User: The target is elongation factor P from Sphingomonadaceae.

Target sequence: MLLALSLAAAAPPAFAVPGGEIGTLPTGRYQCERQDDATGLVSIRIPEGDFRVRASSSYAAEGKRGSYLLTGDHMVMTSGPFEGRAFRRASYGSLREIGSSGEPGKVRCVLGMRVMP

Starting minibinder: SLEEEFKRRFAYDFRLLFELLEEAAKRPSKEDEFRVRDVLFDIRYLAKKYAIYLRRRRREEEEEE

Here is the predicted structure of the unmutated complex.
């Protein structure tokens, strides 16, 4: 048996969850909006839903901090002021809020892009 | 740099879009509809921001003359 035993000693892949790989979201401010039509051309900002993703699988909202878990494209806020909110990662920087059955809702949160003056 | 960030985000989104289109062509589902729509909206958002970025760069270069 000539297996490479030493590579298994401390590999981060040992943290992978059977249902999906654990990852992190791009850091920055996520600004939330509600889309009320089927095309999504009309949206209303809901700034009370905004949050900032930080390093180490954490976020900040309402002046407080919390944690999130991202497995594959499924994200759940696991503590803090928004505990229980769940999202599907829909693009590099956009999150589609989902219900308890996984059904997509009308809320989308989008990672901001600061354009320099 | 901001240019690199735009390139990274566009590249991610276009790759994802094409993967979603390939999946939909094989076994279309209702979830594919939502996912394609969401990716396209993000690409549109990035394009709008990039156009603003390019306009500002052009104006700044003109003012330096």
């Amino acid at each position: 048996m000539l297996l490479a035993l030493s590579l298994a000693a401390a590999a981060p892949p040992a943290f992978a969850v059977p249902g999906g790989e654990i990852g992190t979201l791009p850091t920055g401010r996520y600004q939330c909006e509600r889309q009320d039509d089927a095309t999504g051309l009309v949206s209303i900002r809901i700034p009370e839903g905004d949050f900032r993703v930080r390093a180490s699988s954490s976020y900040a909202a309402e002046g407080k901090r919390g944690s999130y878990l991202l497995t594959g494209d499924h994200m759940v806020m696991t503590s803090g002021p928004f505990e229980g909110r769940a999202f599907r990662r829909a693009s590099y920087g956009s999150l589609r809020e989902i219900g308890s059955s996984g059904e997509p809702g009308k809320v989308r949160c989008v990672l901001g892009m600061r354009v320099m003056p | 740099s901001l240019e690199e960030e735009f390139k990274r985000r566009f590249a991610y989104d276009f790759r994802l879009l094409f993967e979603l289109l390939e999946e939909a062509a094989k076994r279309p589902s209702k979830e594919d509809e939502f996912r394609v729509r969401d990716v396209l909206f993000d690409i549109r958002y990035l394009a709008k921001k990039y156009a603003i970025y390019l306009r500002r760069r052009r104006r700044e270069e003109e003012e330096e003359e």

Every structure and outcome here is predicted, and none comes from measurement.

What happens with alanine in place of the binder's Leu16, glycine in place of Asp42 and glutamate in place of Arg56?

Reply: The variant scores level with the start, which remains the parent sequence. Position 42 loses its hydrogen bond to target Ser91, and position 56 lets go of the target's tail. The binder also shifts, which may offset these losses.

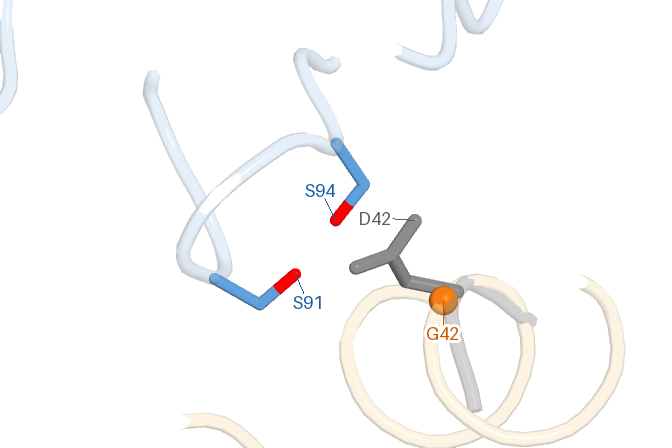
Glycine in place of Asp42 near target Ser91 and Ser94, with the old side chain overlaid in gray, the new residue orange and target residues blue. Each close-up shows one of several predicted models, with close polar atoms joined by dashes; a bond that most other predictions lack is treated as absent in the text.

User: And just asparagine in place of Asp42?

Reply: It is predicted to bind worse. Asparagine keeps the hydrogen bond to target Ser91, so the local contacts don't explain the drop. Binder Lys49 and Arg56 lose contacts with the target's tail, which may contribute.

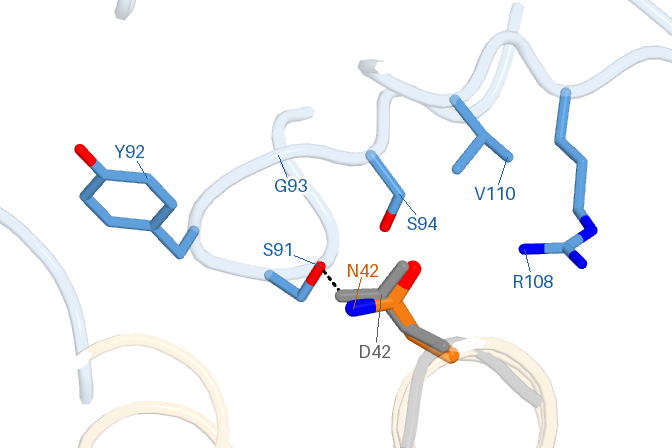
Asparagine in place of Asp42, near target Ser91 and Arg108.

User: Glutamate in place of Asp38?

Reply: Predicted binding is about the same, so the parent sequence stays. The longer acid keeps the salt bridge to target Arg96 and adds one to Arg108, but two hydrogen bonds to the target's backbone disappear elsewhere.

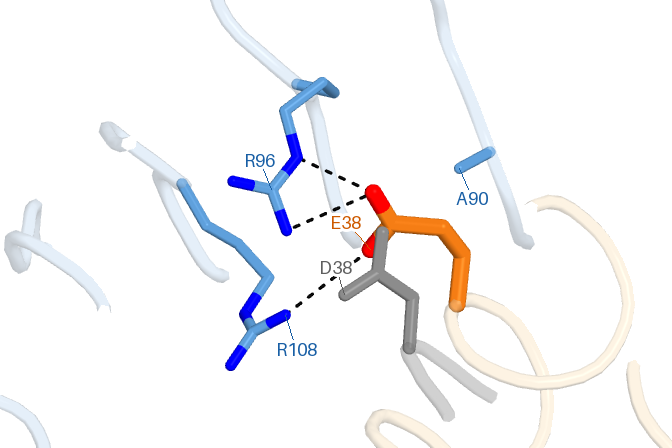
Glutamate in place of Asp38, near target Ala90, Arg96 and Arg108.

User: Isoleucine in place of Phe41?

Reply: The calculation favors it, and it becomes the parent sequence. Isoleucine lies against target Gly40 and Arg108, as the ring does, and also reaches Thr39. Binder Asp42 gains a salt bridge to target Arg108, so a smaller side chain may let its neighbors settle closer.

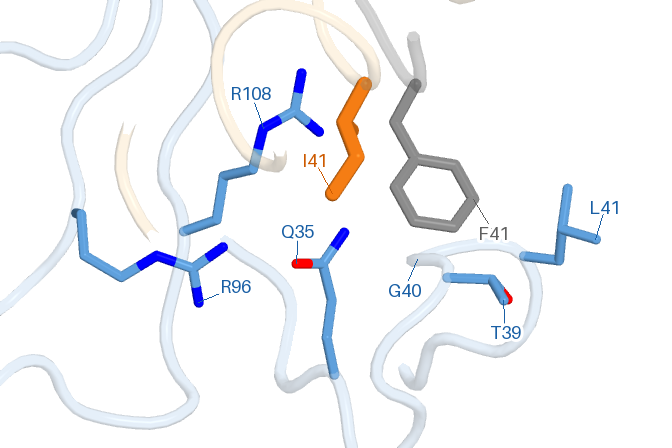
Isoleucine in place of Phe41, near target Thr39, Gly40 and Arg108.

User: Leucine in place of Arg27, serine in place of Phe34, glutamate in place of Arg35 and phenylalanine in place of Glu60?

Reply: This scores far below the parent sequence, with no reliable placement on the target. Losing Phe34's packing against target Pro104 and Arg35's salt bridge to target Asp73 could matter, but neither change is isolated.

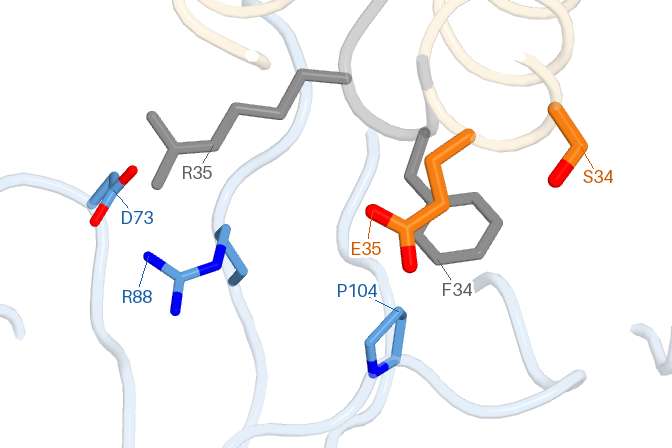
Glutamate in place of Arg35 and serine in place of Phe34, overlaid near target Asp73, Arg88 and Pro104.

User: Alanine in place of Leu2, tyrosine in place of both Phe6 and Phe34, and isoleucine in place of Arg35?

Reply: The set is strongly disfavored by the calculation, and its docking is uncertain. In the parent sequence these residues meet target Arg114, Met113, Pro104 and Asp73, respectively, so both helices may lose support together.

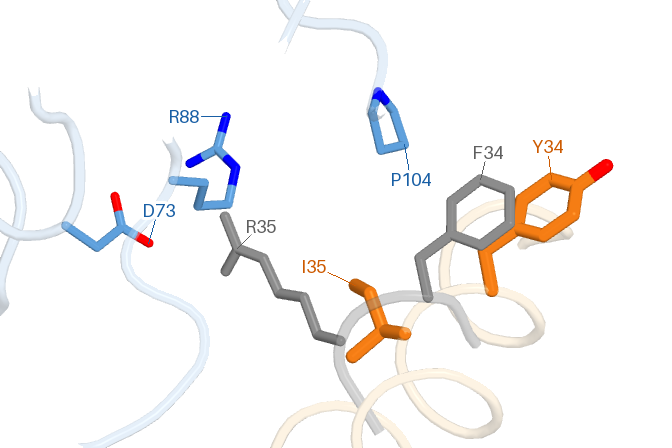
Tyrosine in place of Phe34 and isoleucine in place of Arg35, overlaid near target Asp73, Arg88 and Pro104.

User: Aspartate in place of Glu5, leucine in place of Asp13 and phenylalanine in place of Arg56?

Reply: Predicted binding is far worse, and no dependable complex emerges. Leucine cannot reproduce Asp13's hydrogen bond to the backbone of target Tyr92, and the shorter Asp5 may fall short of Glu5's salt-bridge partner, target Arg114.

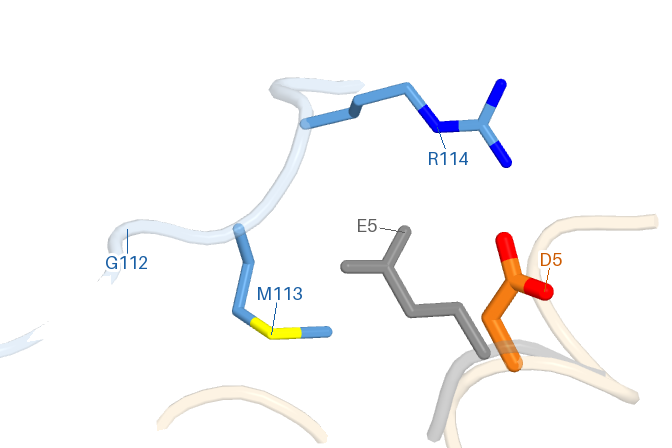
Aspartate in place of Glu5, overlaid near target Met113 and Arg114.

User: Glutamine in place of Ile41?

Reply: This is predicted to stabilize the complex and is carried forward. Glutamine gives up packing against target Thr39 and Gly40 but hydrogen-bonds to target Gln35 and Arg108. Its amide can both donate and accept hydrogen bonds, which probably suits this polar patch.

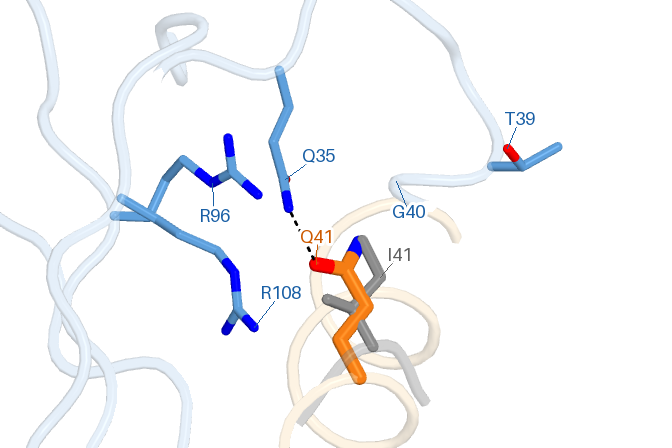
Glutamine in place of Ile41, near target Gln35 and Arg108.

User: Lysine in place of Arg9, asparagine in place of Phe34, serine in place of Asp38 and valine in place of Asp42?

Reply: The variant scores far lower and cannot be placed with confidence. It replaces side chains that bond to the target's Leu111 and Gly112 backbone, Arg88, Arg96 and Ser91, plausibly removing several anchors at once.

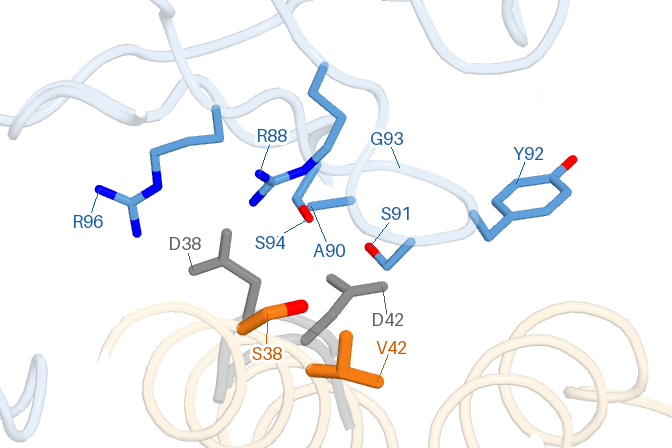
Serine in place of Asp38 and valine in place of Asp42, overlaid near target Arg88, Ser91 and Arg96.

User: Glutamate in place of Arg8, lysine in place of Arg15 and alanine in place of Glu33?

Reply: The calculation is essentially indifferent, and these are not kept. Glu8 rests against target Tyr92 just as arginine does, while binder positions 15 and 33 make no lasting contact before or after.

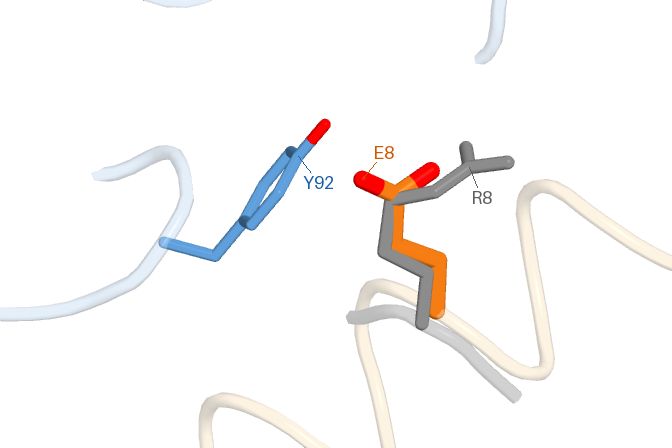
Glutamate in place of Arg8, beside target Tyr92.

User: Tyrosine in place of Phe6, serine in place of Leu16 and glutamate in place of Asp42?

Reply: Together they are predicted to destabilize the complex greatly. Position 6 keeps target Met113 but loses Val115, and the longer acid at 42 no longer hydrogen-bonds to target Ser91. Either loss could contribute.

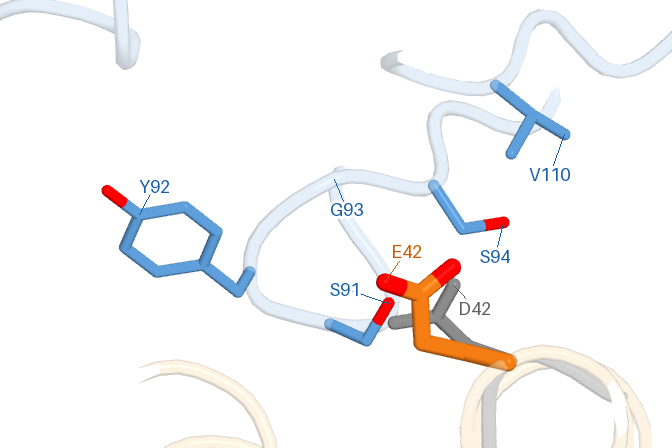
Glutamate in place of Asp42, near target Ser91 and Gly93.

User: Lysine in place of Glu5, glutamate in place of Asp38, methionine in place of Lys49 and glycine in place of Glu62?

Reply: This scores above the parent sequence and replaces it. Met49 covers target Met113 and Val115 without lysine's charge, which may suit those hydrophobic residues. Glu38 keeps the salt bridge to target Arg96 and adds packing there, but loses the bridge to Arg88. Lys5 only grazes the target, and Gly62 stays clear. Glu38 alone is neutral in an earlier background, and no single substitution can take the credit.

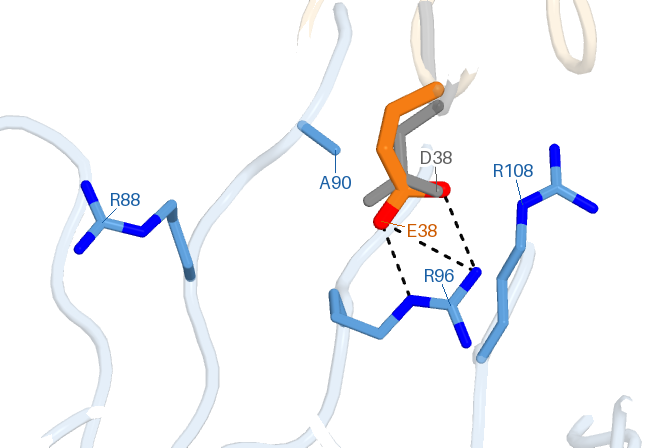
Glutamate in place of Asp38, near target Arg88, Ala90 and Arg96.

User: Glycine in place of Asp42, valine in place of Arg44 and glutamate in place of Ile52?

Reply: It is predicted to bind far worse. The hydrogen bond to target Ser91 goes, as does Ile52's packing against target Val115 and Met116. Since the first variant tolerates Gly42, the accompanying substitutions or the changed background probably matter.

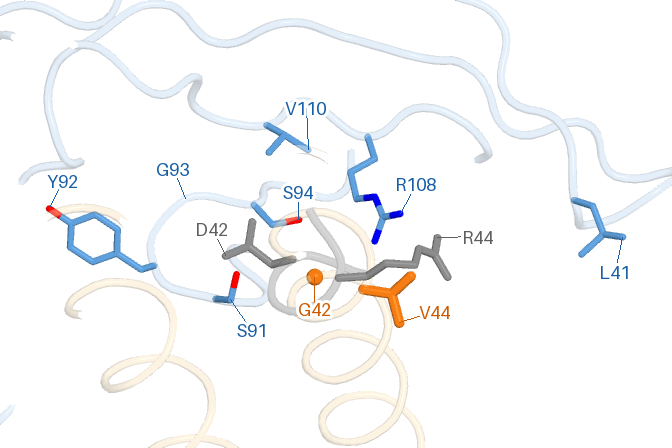
Glycine in place of Asp42 and valine in place of Arg44, near target Leu41, Ser91 and Arg108.

User: Phenylalanine in place of Gln41, serine in place of Ala47, alanine in place of Met49 and glutamine in place of Arg56?

Reply: The calculation heavily disfavors this combination. Phe41 touches target Arg108 and Val110 but lacks glutamine's hydrogen bonds, and the short Ala49 no longer reaches target Val115. Both are plausible costs.

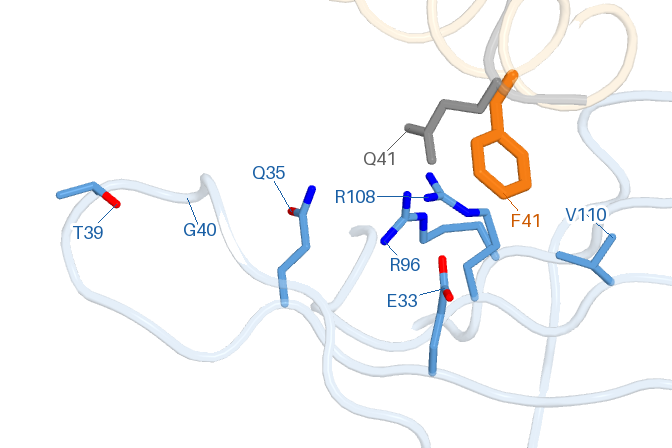
Phenylalanine in place of Gln41, near target Gln35, Arg108 and Val110.

User: Tryptophan in place of Glu31?

Reply: It scores far below the parent sequence. Glu31 only brushes target Arg88 here, and tryptophan finds no stable partner. Losing a negative charge near that arginine may hurt, but the contacts don't explain so large a drop.

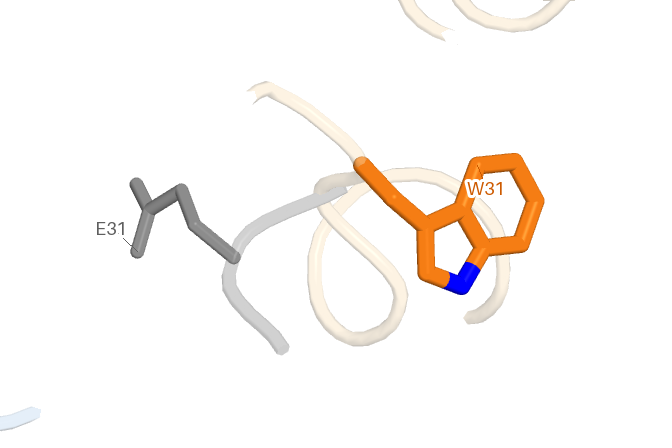
Tryptophan in place of Glu31, with the old binder overlaid and no target residue close enough to draw.

User: Glutamate in place of Arg8, leucine in place of Asp32 and alanine in place of Glu33?

Reply: This variant is predicted to bind better and becomes the parent sequence. Position 8 adds a hydrogen bond to its packing against target Tyr92, and binder Leu16 now meets target Phe15. Binder positions 32 and 33 remain off the interface. Glu8 and Ala33 also appear in an earlier neutral variant, so Leu32 or the different background may make the difference.

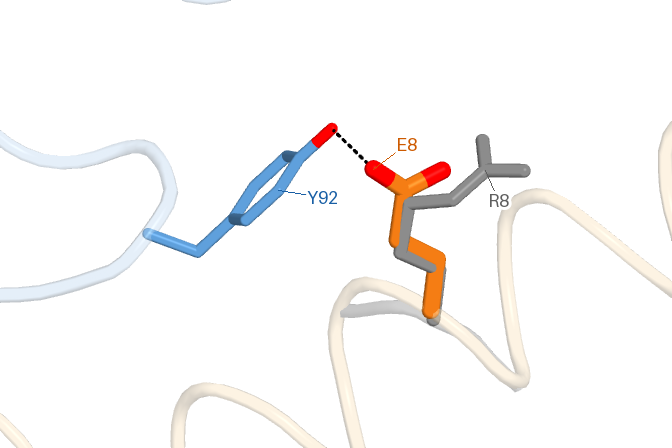
Glutamate in place of Arg8 beside target Tyr92, with the old binder overlaid.

User: Isoleucine in place of Glu8, asparagine in place of Arg35 and phenylalanine in place of Tyr45?

Reply: These are disfavored by the calculation. Ile8 and Phe45 still pack against the target but lose the hydrogen bonds to its Tyr92 and its Met113 backbone, respectively. That may outweigh any relief from removing binder Arg35's positive charge beside target Arg88.

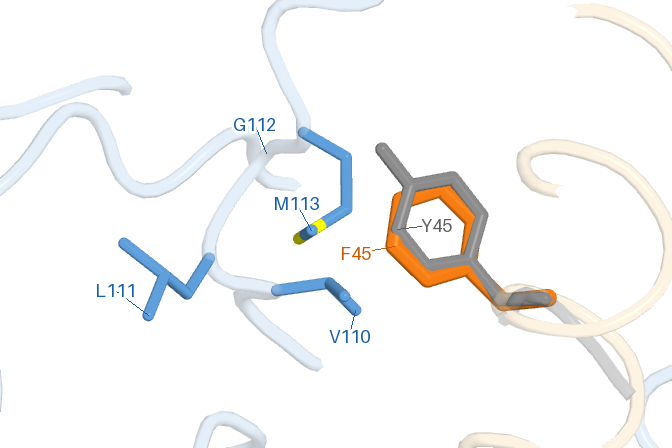
Phenylalanine in place of Tyr45, near target Val110, Gly112 and Met113.

User: Which design is best overall?

Reply: The current parent sequence: SLEEKFKERFAYDFRLLFELLEEAAKRPSKELAFRVREVLQDIRYLAKMYAIYLRRRRREEGEEE

It is predicted to bind far better than the start, with a confidently modelled interface. It carries Lys5, Glu8, Leu32, Ala33, Glu38, Gln41, Met49 and Gly62.

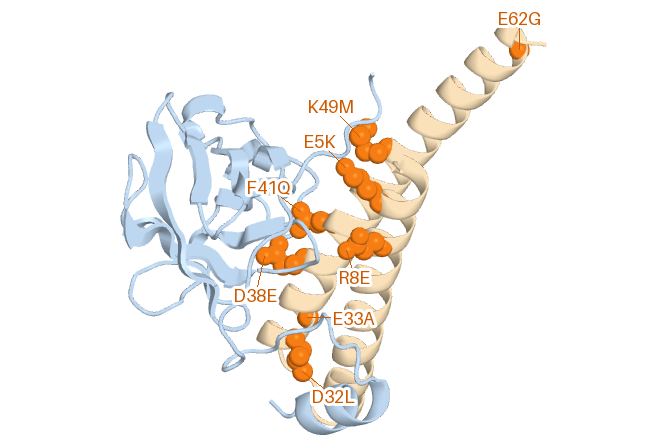
The final complex, with the target pale blue, the binder pale orange and the side chains that differ from the start as orange spheres.

User: What does this target want from a binder?

Reply: The predictions favor polar partners for the target's arginine-rich face. On the binder's second helix, that means glutamine at 41 for target Gln35 and Arg108, acids at 31 and 38 for target Arg88 and Arg96, and aspartate at 42 for target Ser91.

The rest draws on combined substitutions and is less certain. Hydrophobic binder residues at 2, 6, 46 and 49 cover the target's tail around Met113 and Val115, while Phe34 lies against target Pro104. Binder Glu8, Arg9, Tyr12 and Asp13 surround target Tyr92, and binder Arg9 and Tyr45 hydrogen-bond to the target's backbone.

The predictions argue against tryptophan at 31, phenylalanine at 41, asparagine at 42, and stripping several of these contacts at once.